User: How can a small helical protein grip a surface where oily methionines and a phenylalanine lie among polar and charged side chains? The target is ubiquitin-conjugating enzyme E2 C: MNTTEGLNVTKRLQNELMQLMMAGIPGVSAFPESDNLLSWVGTIEGAPGTVYHGLSYKLSLKFPVNYPYTAPTIKFTTPCFHPNVDTEGNICLDILKDKWSAVYNVQTILLSLQSLLGEPNNDSPLNTYAAQMWNKPEEFKKQVIKIHNTGQF
The starting binder has 89 residues: MSKKERERAASRRALRQLQRRFEEIRQEPEFTEETPESILRLFIEIGKRLEERRHDPDFRRHARRFARRLVPLFEEAQEELEEEEEEEQ

Co-folded model of the target and the binder:
């Protein structure tokens, strides 16, 4: 028997899955990896006009039982060279931490991460090497492609 | 065979595979359209294929059509589950 809290988060995420599939938003997707609705796989594609254009990144999303009152834990599982993503795929984004709001959802998270790829926050990087290289776009793009394709930072 | 013809053939194969997977799930003894969990399994299969073929617009269009047909069944199953939970309280 599920707890009342577990039943509520499960129902919320079932509805989010349905809405996300029906919205058909280009460049983002997510779905549960199994019958465990608290664990999802997501995908974001790099937006046109960014160094990430043409690349796809997989994410893991882990939902707490009190979602949406606590943010999910999101990690890149495809290696991503970016100032706000570390070499283990951890993400620094304020809406996943102190600016989380219960009105946000999986769709909001995916679109915010897609936007972060093209607009890093260089004030508090998780990858200082990537942050320093952001000002050298030709070299940065080479690292983005290399790390995406090989996983070797 | 041209590149476009190869892509359309691959799309048709993927759609047939999705349809076969639906039939396999529907034939399981525990499957019922009256529970959200059973219908959710079909949505998950669609989601897997949408990710695998994210650059195939023909597949995406047809797969979303399958998902659209499932929406009213899912919503009906959720309403029935909510009514049962209210009656048990």
């Amino acid at each position: 028997m599920n707890t009342t809290e577990g039943l509520n988060v499960t129902k919320r995420l079932q509805n989010e899955l349905m809405q996300l599939m029906m919205a058909g938003i280009p460049g983002v997707s997510a779905f549960p990896e199994s019958d465990n609705l608290l664990s999802w796989v997501g995908t974001i594609e790099g937006a046109p006009g960014t160094v990430y254009h043409g690349l796809s990144y997989k994410l893991s999303l882990k939902f707490p039982v009190n979602y949406p009152y606590t943010a999910p834990t999101i990690k890149f599982t495809t290696p991503c060279f970016h100032p706000n993503v570390d070499t283990e795929g951890n993400i620094c984004l304020d809406i996943l931490k102190d600016k989380w709001s219960a009105v946000y959802n999986v769709q909001t998270i995916l679109l915010s991460l897609q936007s972060l790829l093209g607009e890093p926050n260089n004030d508090s990087p998780l990858n200082t090497y990537a942050a320093q290289m952001w000002n050298k776009p030709e070299e940065f793009k080479k690292q983005v492609i290399k790390i995406h394709n090989t996983g070797q930072f | 065979m041209s590149k476009k013809e190869r892509e359309r053939a691959a799309s048709r194969r993927a759609l047939r595979q999705l349809q076969r997977r639906f039939e396999e799930i529907r034939q399981e003894p525990e499957f019922t359209e009256e529970t959200p969990e059973s219908i959710l399994r079909l949505f998950i299969e669609i989601g897997k294929r949408l990710e695998e073929r994210r650059h195939d617009p023909d597949f995406r269009r047809h797969a979303r059509r399958f998902a659209r047909r499932l929406v009213p069944l899912f919503e009906e199953a959720q309403e029935e589950l909510e009514e049962e939970e209210e009656e048990e309280q």

Advisor: It has to bury the oily groups without stranding the polar ones. Here the binder's second and third helices lie across the target's helical M18, M21 and M22 and its strand residues F31 and P32. Every structure and outcome that follows is a prediction, with no measurement behind it.

User: Binder E51, in helix 2, rests on target F31 and hydrogen-bonds to target T43. Tell me what E51Q does to predicted affinity.

Advisor: Lowers it, so the start remains the running best. Glutamine keeps the shape and drops the charge, but this candidate has no reliable pose, leaving the cause open.

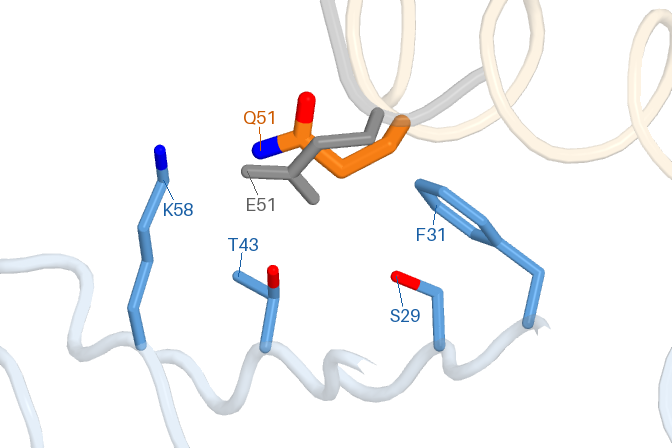
E51Q near target S29, F31, T43 and K58, with the old side chain gray, the new one orange and target residues blue. Throughout, dashed lines are the polar contacts of just the one model drawn; the text counts only contacts that most of the models share.

User: Binder Q78, in helix 3, hydrogen-bonds to target Q14. How would Q78L change modelled engagement?

Advisor: It weakens engagement, and the mutation is dropped. The binder's placement becomes uncertain. Leucine's side chain cannot hydrogen-bond, which may matter beside a polar amide.

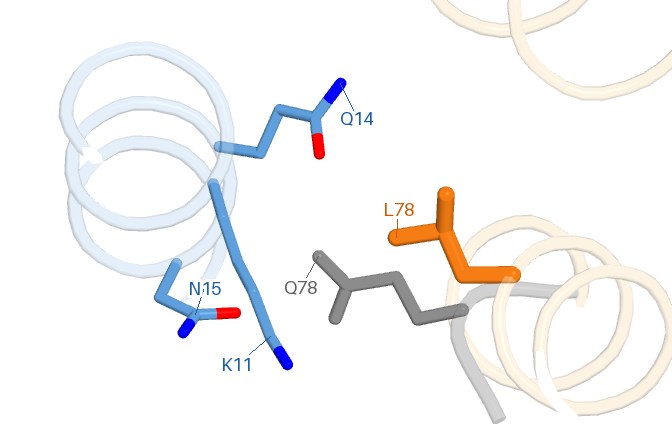
Q78L with target K11, Q14 and N15.

User: Further along, binder E82 forms a salt bridge with target K11. Is predicted binding enhanced by E82I?

Advisor: No, essentially unaltered, so E82 stays. Isoleucine packs against K11, and contact with the lysine's carbon chain perhaps offsets the lost charge pair.

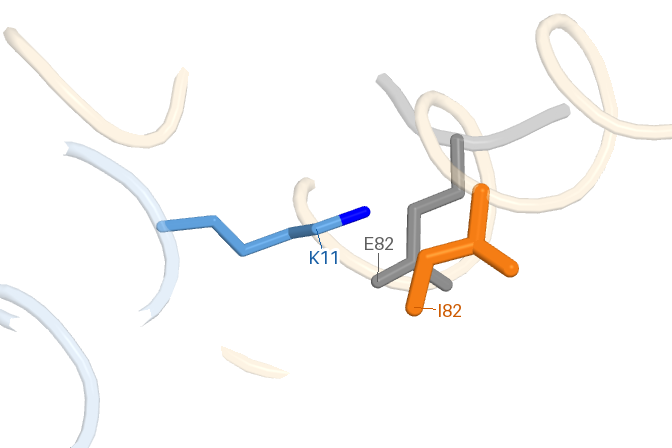
E82I with target K11.

User: Binder I44, in helix 2, sits against target P32. Will I44L let the binder engage more strongly?

Advisor: No, less strongly by prediction, and I44 stays. No dependable pose emerges. Since the two residues are isomers, the fit against proline may depend on where the side chain branches.

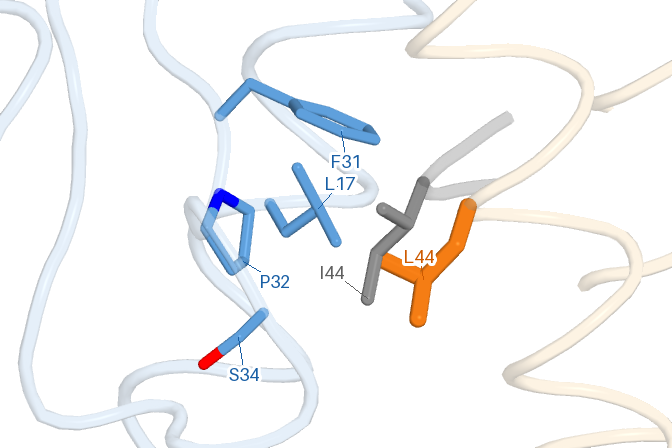
I44L with target L17, F31, P32 and S34.

User: Binder G47, in the same helix, only grazes target M21 and F31. Where does G47A stand relative to the running best?

Advisor: Ahead in predicted binding, and it becomes the running best. Alanine packs against both residues. Binder E51 gains a hydrogen bond to target S29, while binder V71 loses target M18. The methyl group probably fills a small hydrophobic gap, and alanine also favors a helix more than glycine does.

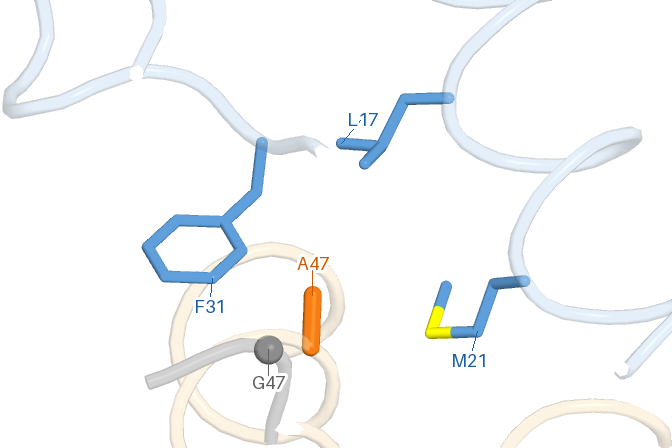
G47A with target L17, M21 and F31.

User: One turn back, binder F43 lies on target M18 and M21. Tell me what F43L does to predicted affinity.

Advisor: Raises it, so L43 joins A47 in the running best. Leucine touches the same methionines, and binder V71 regains M18, although binder E51 loses a salt bridge with target K58. A smaller hydrophobic side chain may let both helices settle around the methionines better than a rigid ring does.

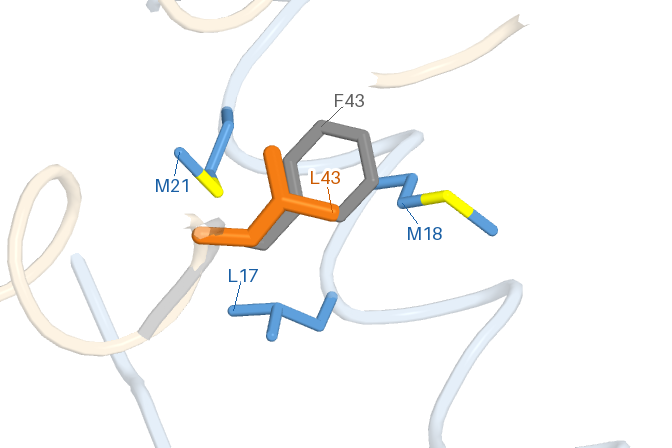
F43L with target L17, M18 and M21.

User: With binder L43 now on those methionines, how would L43G change modelled engagement?

Advisor: It weakens engagement greatly, and L43 stays. Glycine just brushes target L17 and M21. Binder R64 and A67 pick up contact with M21, but apparently cannot compensate. The position seems to need enough bulk to cover the methionines, and glycine may also loosen the helix.

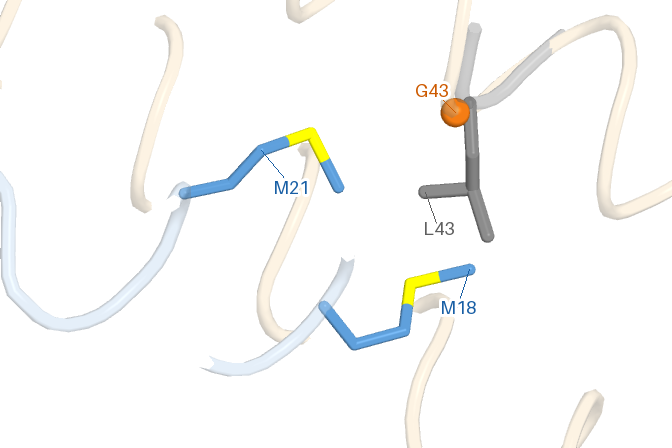
L43G with target M18 and M21.

User: Binder F22, in helix 1, has no lasting contact with the target. Is predicted binding enhanced by F22Y?

Advisor: No, about the same, and it is not kept. Tyrosine also stays clear of the target, so its hydroxyl presumably has nothing there to bond with.

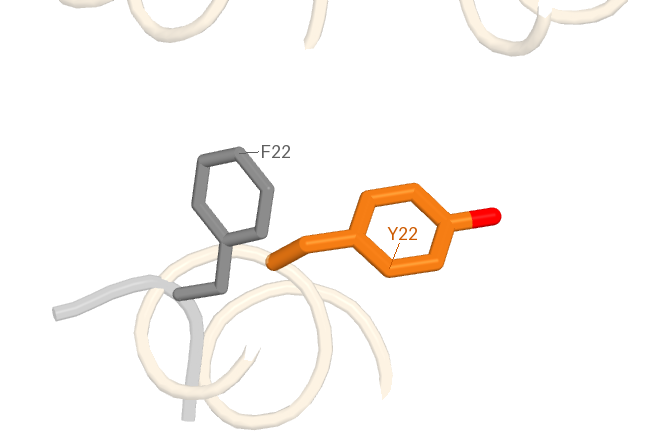
F22Y, with the old binder laid onto the new pose and no target residue close enough to draw.

User: Binder E51 now hydrogen-bonds to target S29 and T43 and packs against F31 and T43. Will E51A let the binder engage more strongly?

Advisor: No, about as strongly in the prediction, so E51 remains. Alanine keeps only the F31 contact. This suggests the hydrogen bonds add little overall, perhaps because they barely repay pulling a carboxylate out of water. It also makes lost charge alone a poor explanation for E51Q, though that was made on an earlier design.

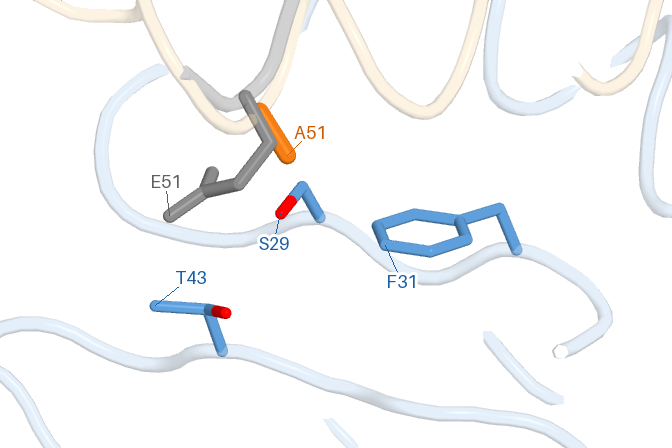
E51A with target S29, F31 and T43.

User: Binder R60, in helix 3, makes glancing contact with target G24, in a loop. Where does R60N stand against the running best?

Advisor: Behind in computed binding, so it is set aside. Asparagine makes no steady contact with the target. Losing so faint a touch hardly explains the result, though asparagine's weaker preference for helices could contribute.

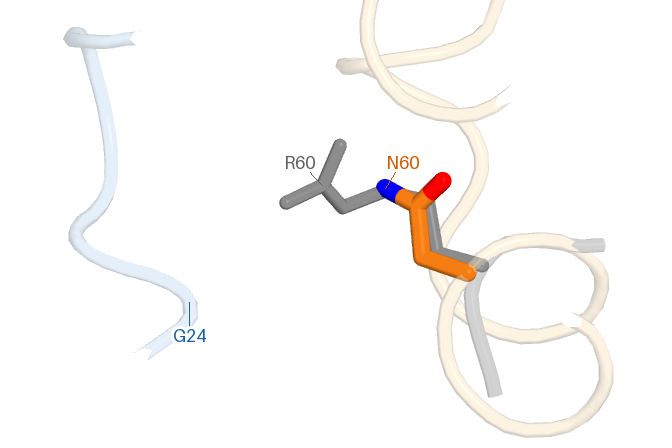
R60N with target G24.

User: Back to binder E51, with its hydrogen bonds to target S29 and T43 and its packing on F31 and T43. Tell me what E51V does to predicted affinity.

Advisor: Lowers it sharply, and E51 stays. Valine retains only the F31 contact, just as alanine does, so the missing hydrogen bonds cannot account for the difference. Its branching next to the backbone may strain the helix or crowd the target's strands.

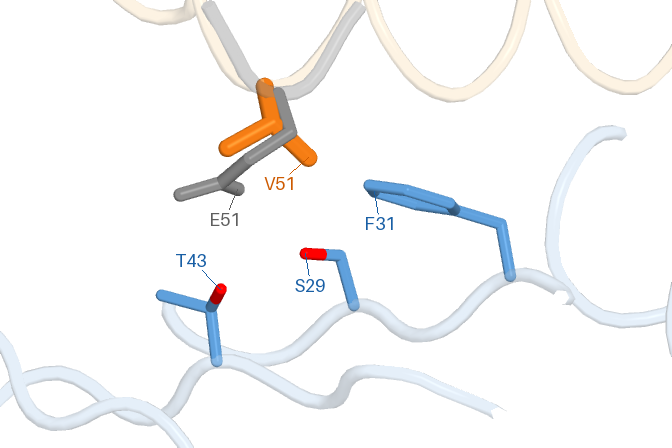
E51V with target S29, F31 and T43.

User: Binder H55, in the loop after helix 2, hydrogen-bonds to target E45. How would H55R change modelled engagement?

Advisor: It leaves engagement about unchanged, and H55 is retained. Despite its positive charge, arginine only skims E45, and binder R54 loses its hydrogen bond to target S56. R54 already pairs with E45 in the running best, so another cation may have little to add.

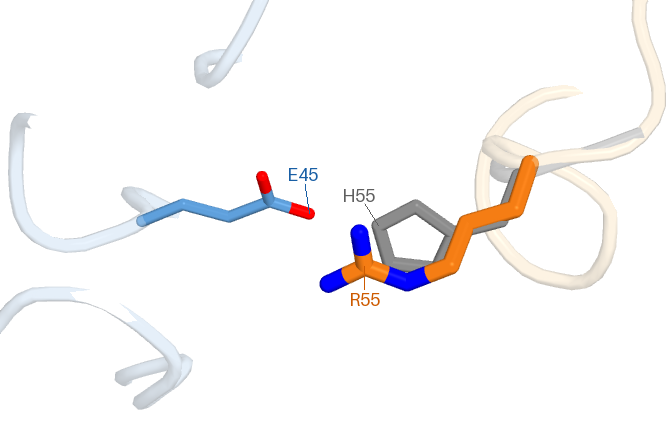
H55R with target E45.

User: Binder L40, in helix 2, packs against target Q14 and L37. Is predicted binding enhanced by L40F?

Advisor: Yes, enhanced, and F40 enters the running best. The ring keeps those contacts and also reaches target L17. There appears to be room here for a larger side chain to bury more hydrophobic surface.

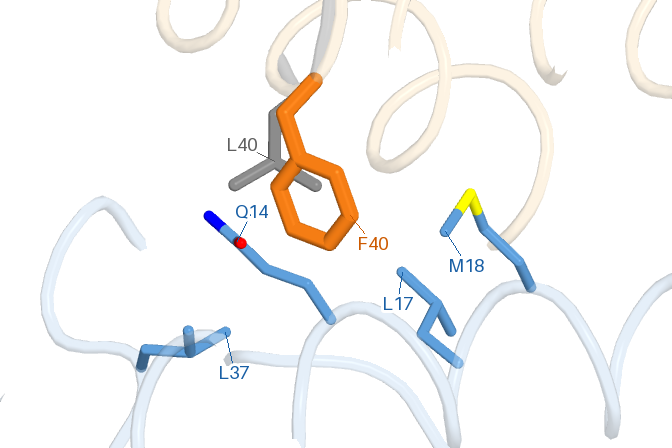
L40F with target Q14, L17, M18 and L37.

User: Binder I46, also in helix 2, leans on target M21. Will I46L let the binder engage more strongly?

Advisor: Yes, more strongly by prediction, making this candidate the running best. Leucine still packs on M21, and binder R64 gains a hydrogen bond to the backbone of target M22. Moving the branch away from the backbone may suit the helix and let neighboring side chains seat better.

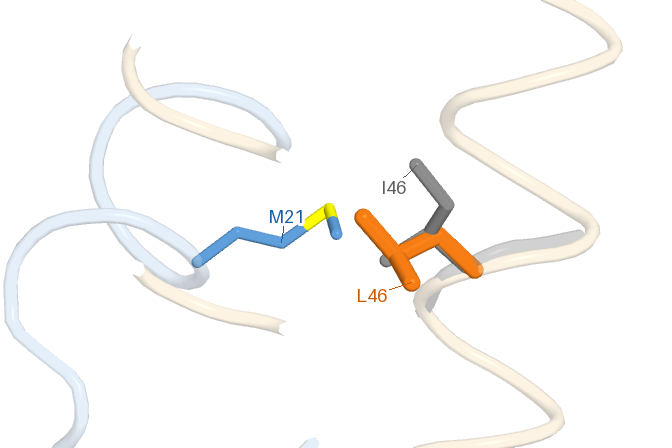
I46L with target M21.

User: Binder K4, early in helix 1, makes no sustained target contact. Where does K4A stand relative to the running best?

Advisor: Level in predicted binding, so K4 stays. Alanine makes none either, and this position is probably too remote to matter.

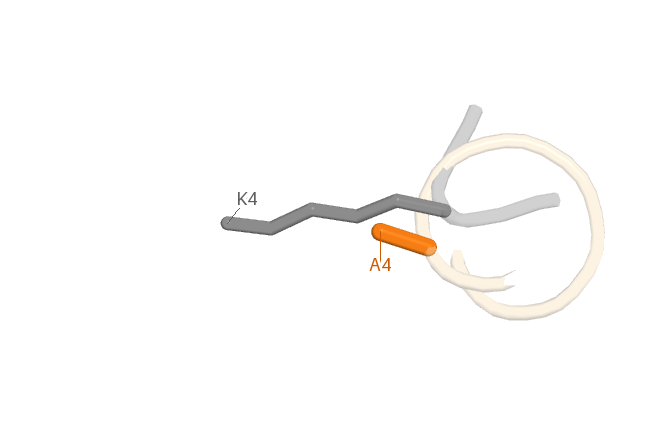
K4A, with no target residue close enough to draw.

User: Binder H62, in helix 3, has no persistent contact with the target. Tell me what H62A does to predicted affinity.

Advisor: Leaves it about unchanged, and it is not adopted. Alanine likewise stays off the target. Binder R64 loses its packing on target G24, apparently at little cost.

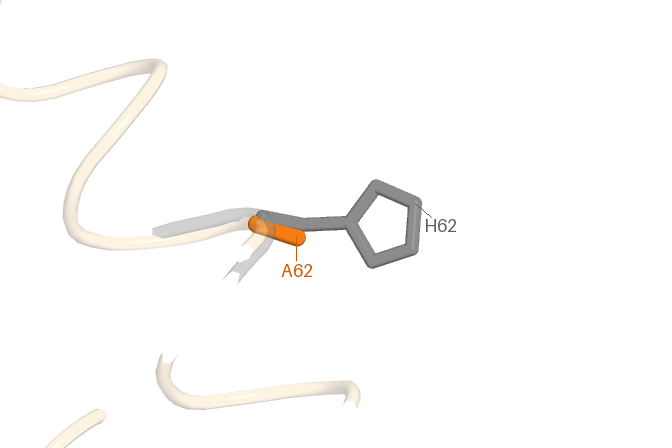
H62A, with no target residue near enough to show.

User: Which design comes out best overall?

Advisor: The one carrying G47A, F43L, L40F and I46L, all in helix 2. Its interface is modelled with confidence, and it is predicted to bind far better than the start. Its sequence is: MSKKERERAASRRALRQLQRRFEEIRQEPEFTEETPESIFRLLIELAKRLEERRHDPDFRRHARRFARRLVPLFEEAQEELEEEEEEEQ

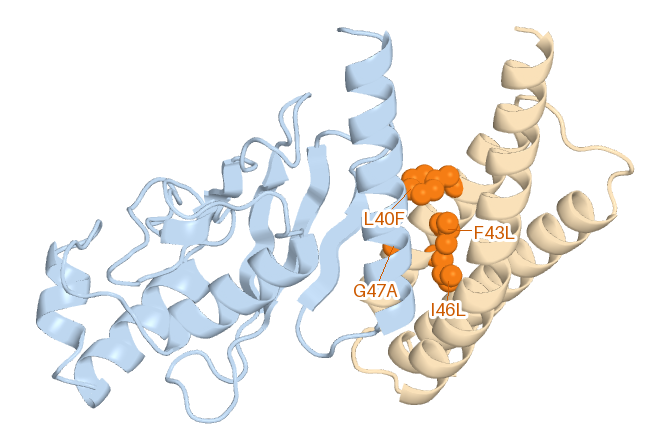
The whole final complex, with the target pale blue, the binder pale orange and side chains that differ from the start as orange spheres.

User: What does this target want from a binder?

Advisor: The predictions favor hydrophobic side chains sized to each spot. On the binder, that means a ring at 40 reaching target L17 and L37, leucines at 43 and 46 against the methionines, isoleucine at 44 on P32, and alanine at 47 against M21 and F31. Binder K48 also covers F31, while R68, V71 and F74 cover M18 and M22, though no mutation tests these.

Polar contacts look more negotiable. Position 51 accepts glutamate or alanine, 55 histidine or arginine, and 82 glutamate or isoleucine. Binder R54 pairs with target E45 but is also untested. The predictions favor keeping Q78 and R60, although neither holds a steady contact in the final model.

Above all, they argue against glycine at 43 and valine at 51, and also against glutamine at 51 and leucine at 44. The mutations at 4, 22 and 62, away from the target, bring no expected gain.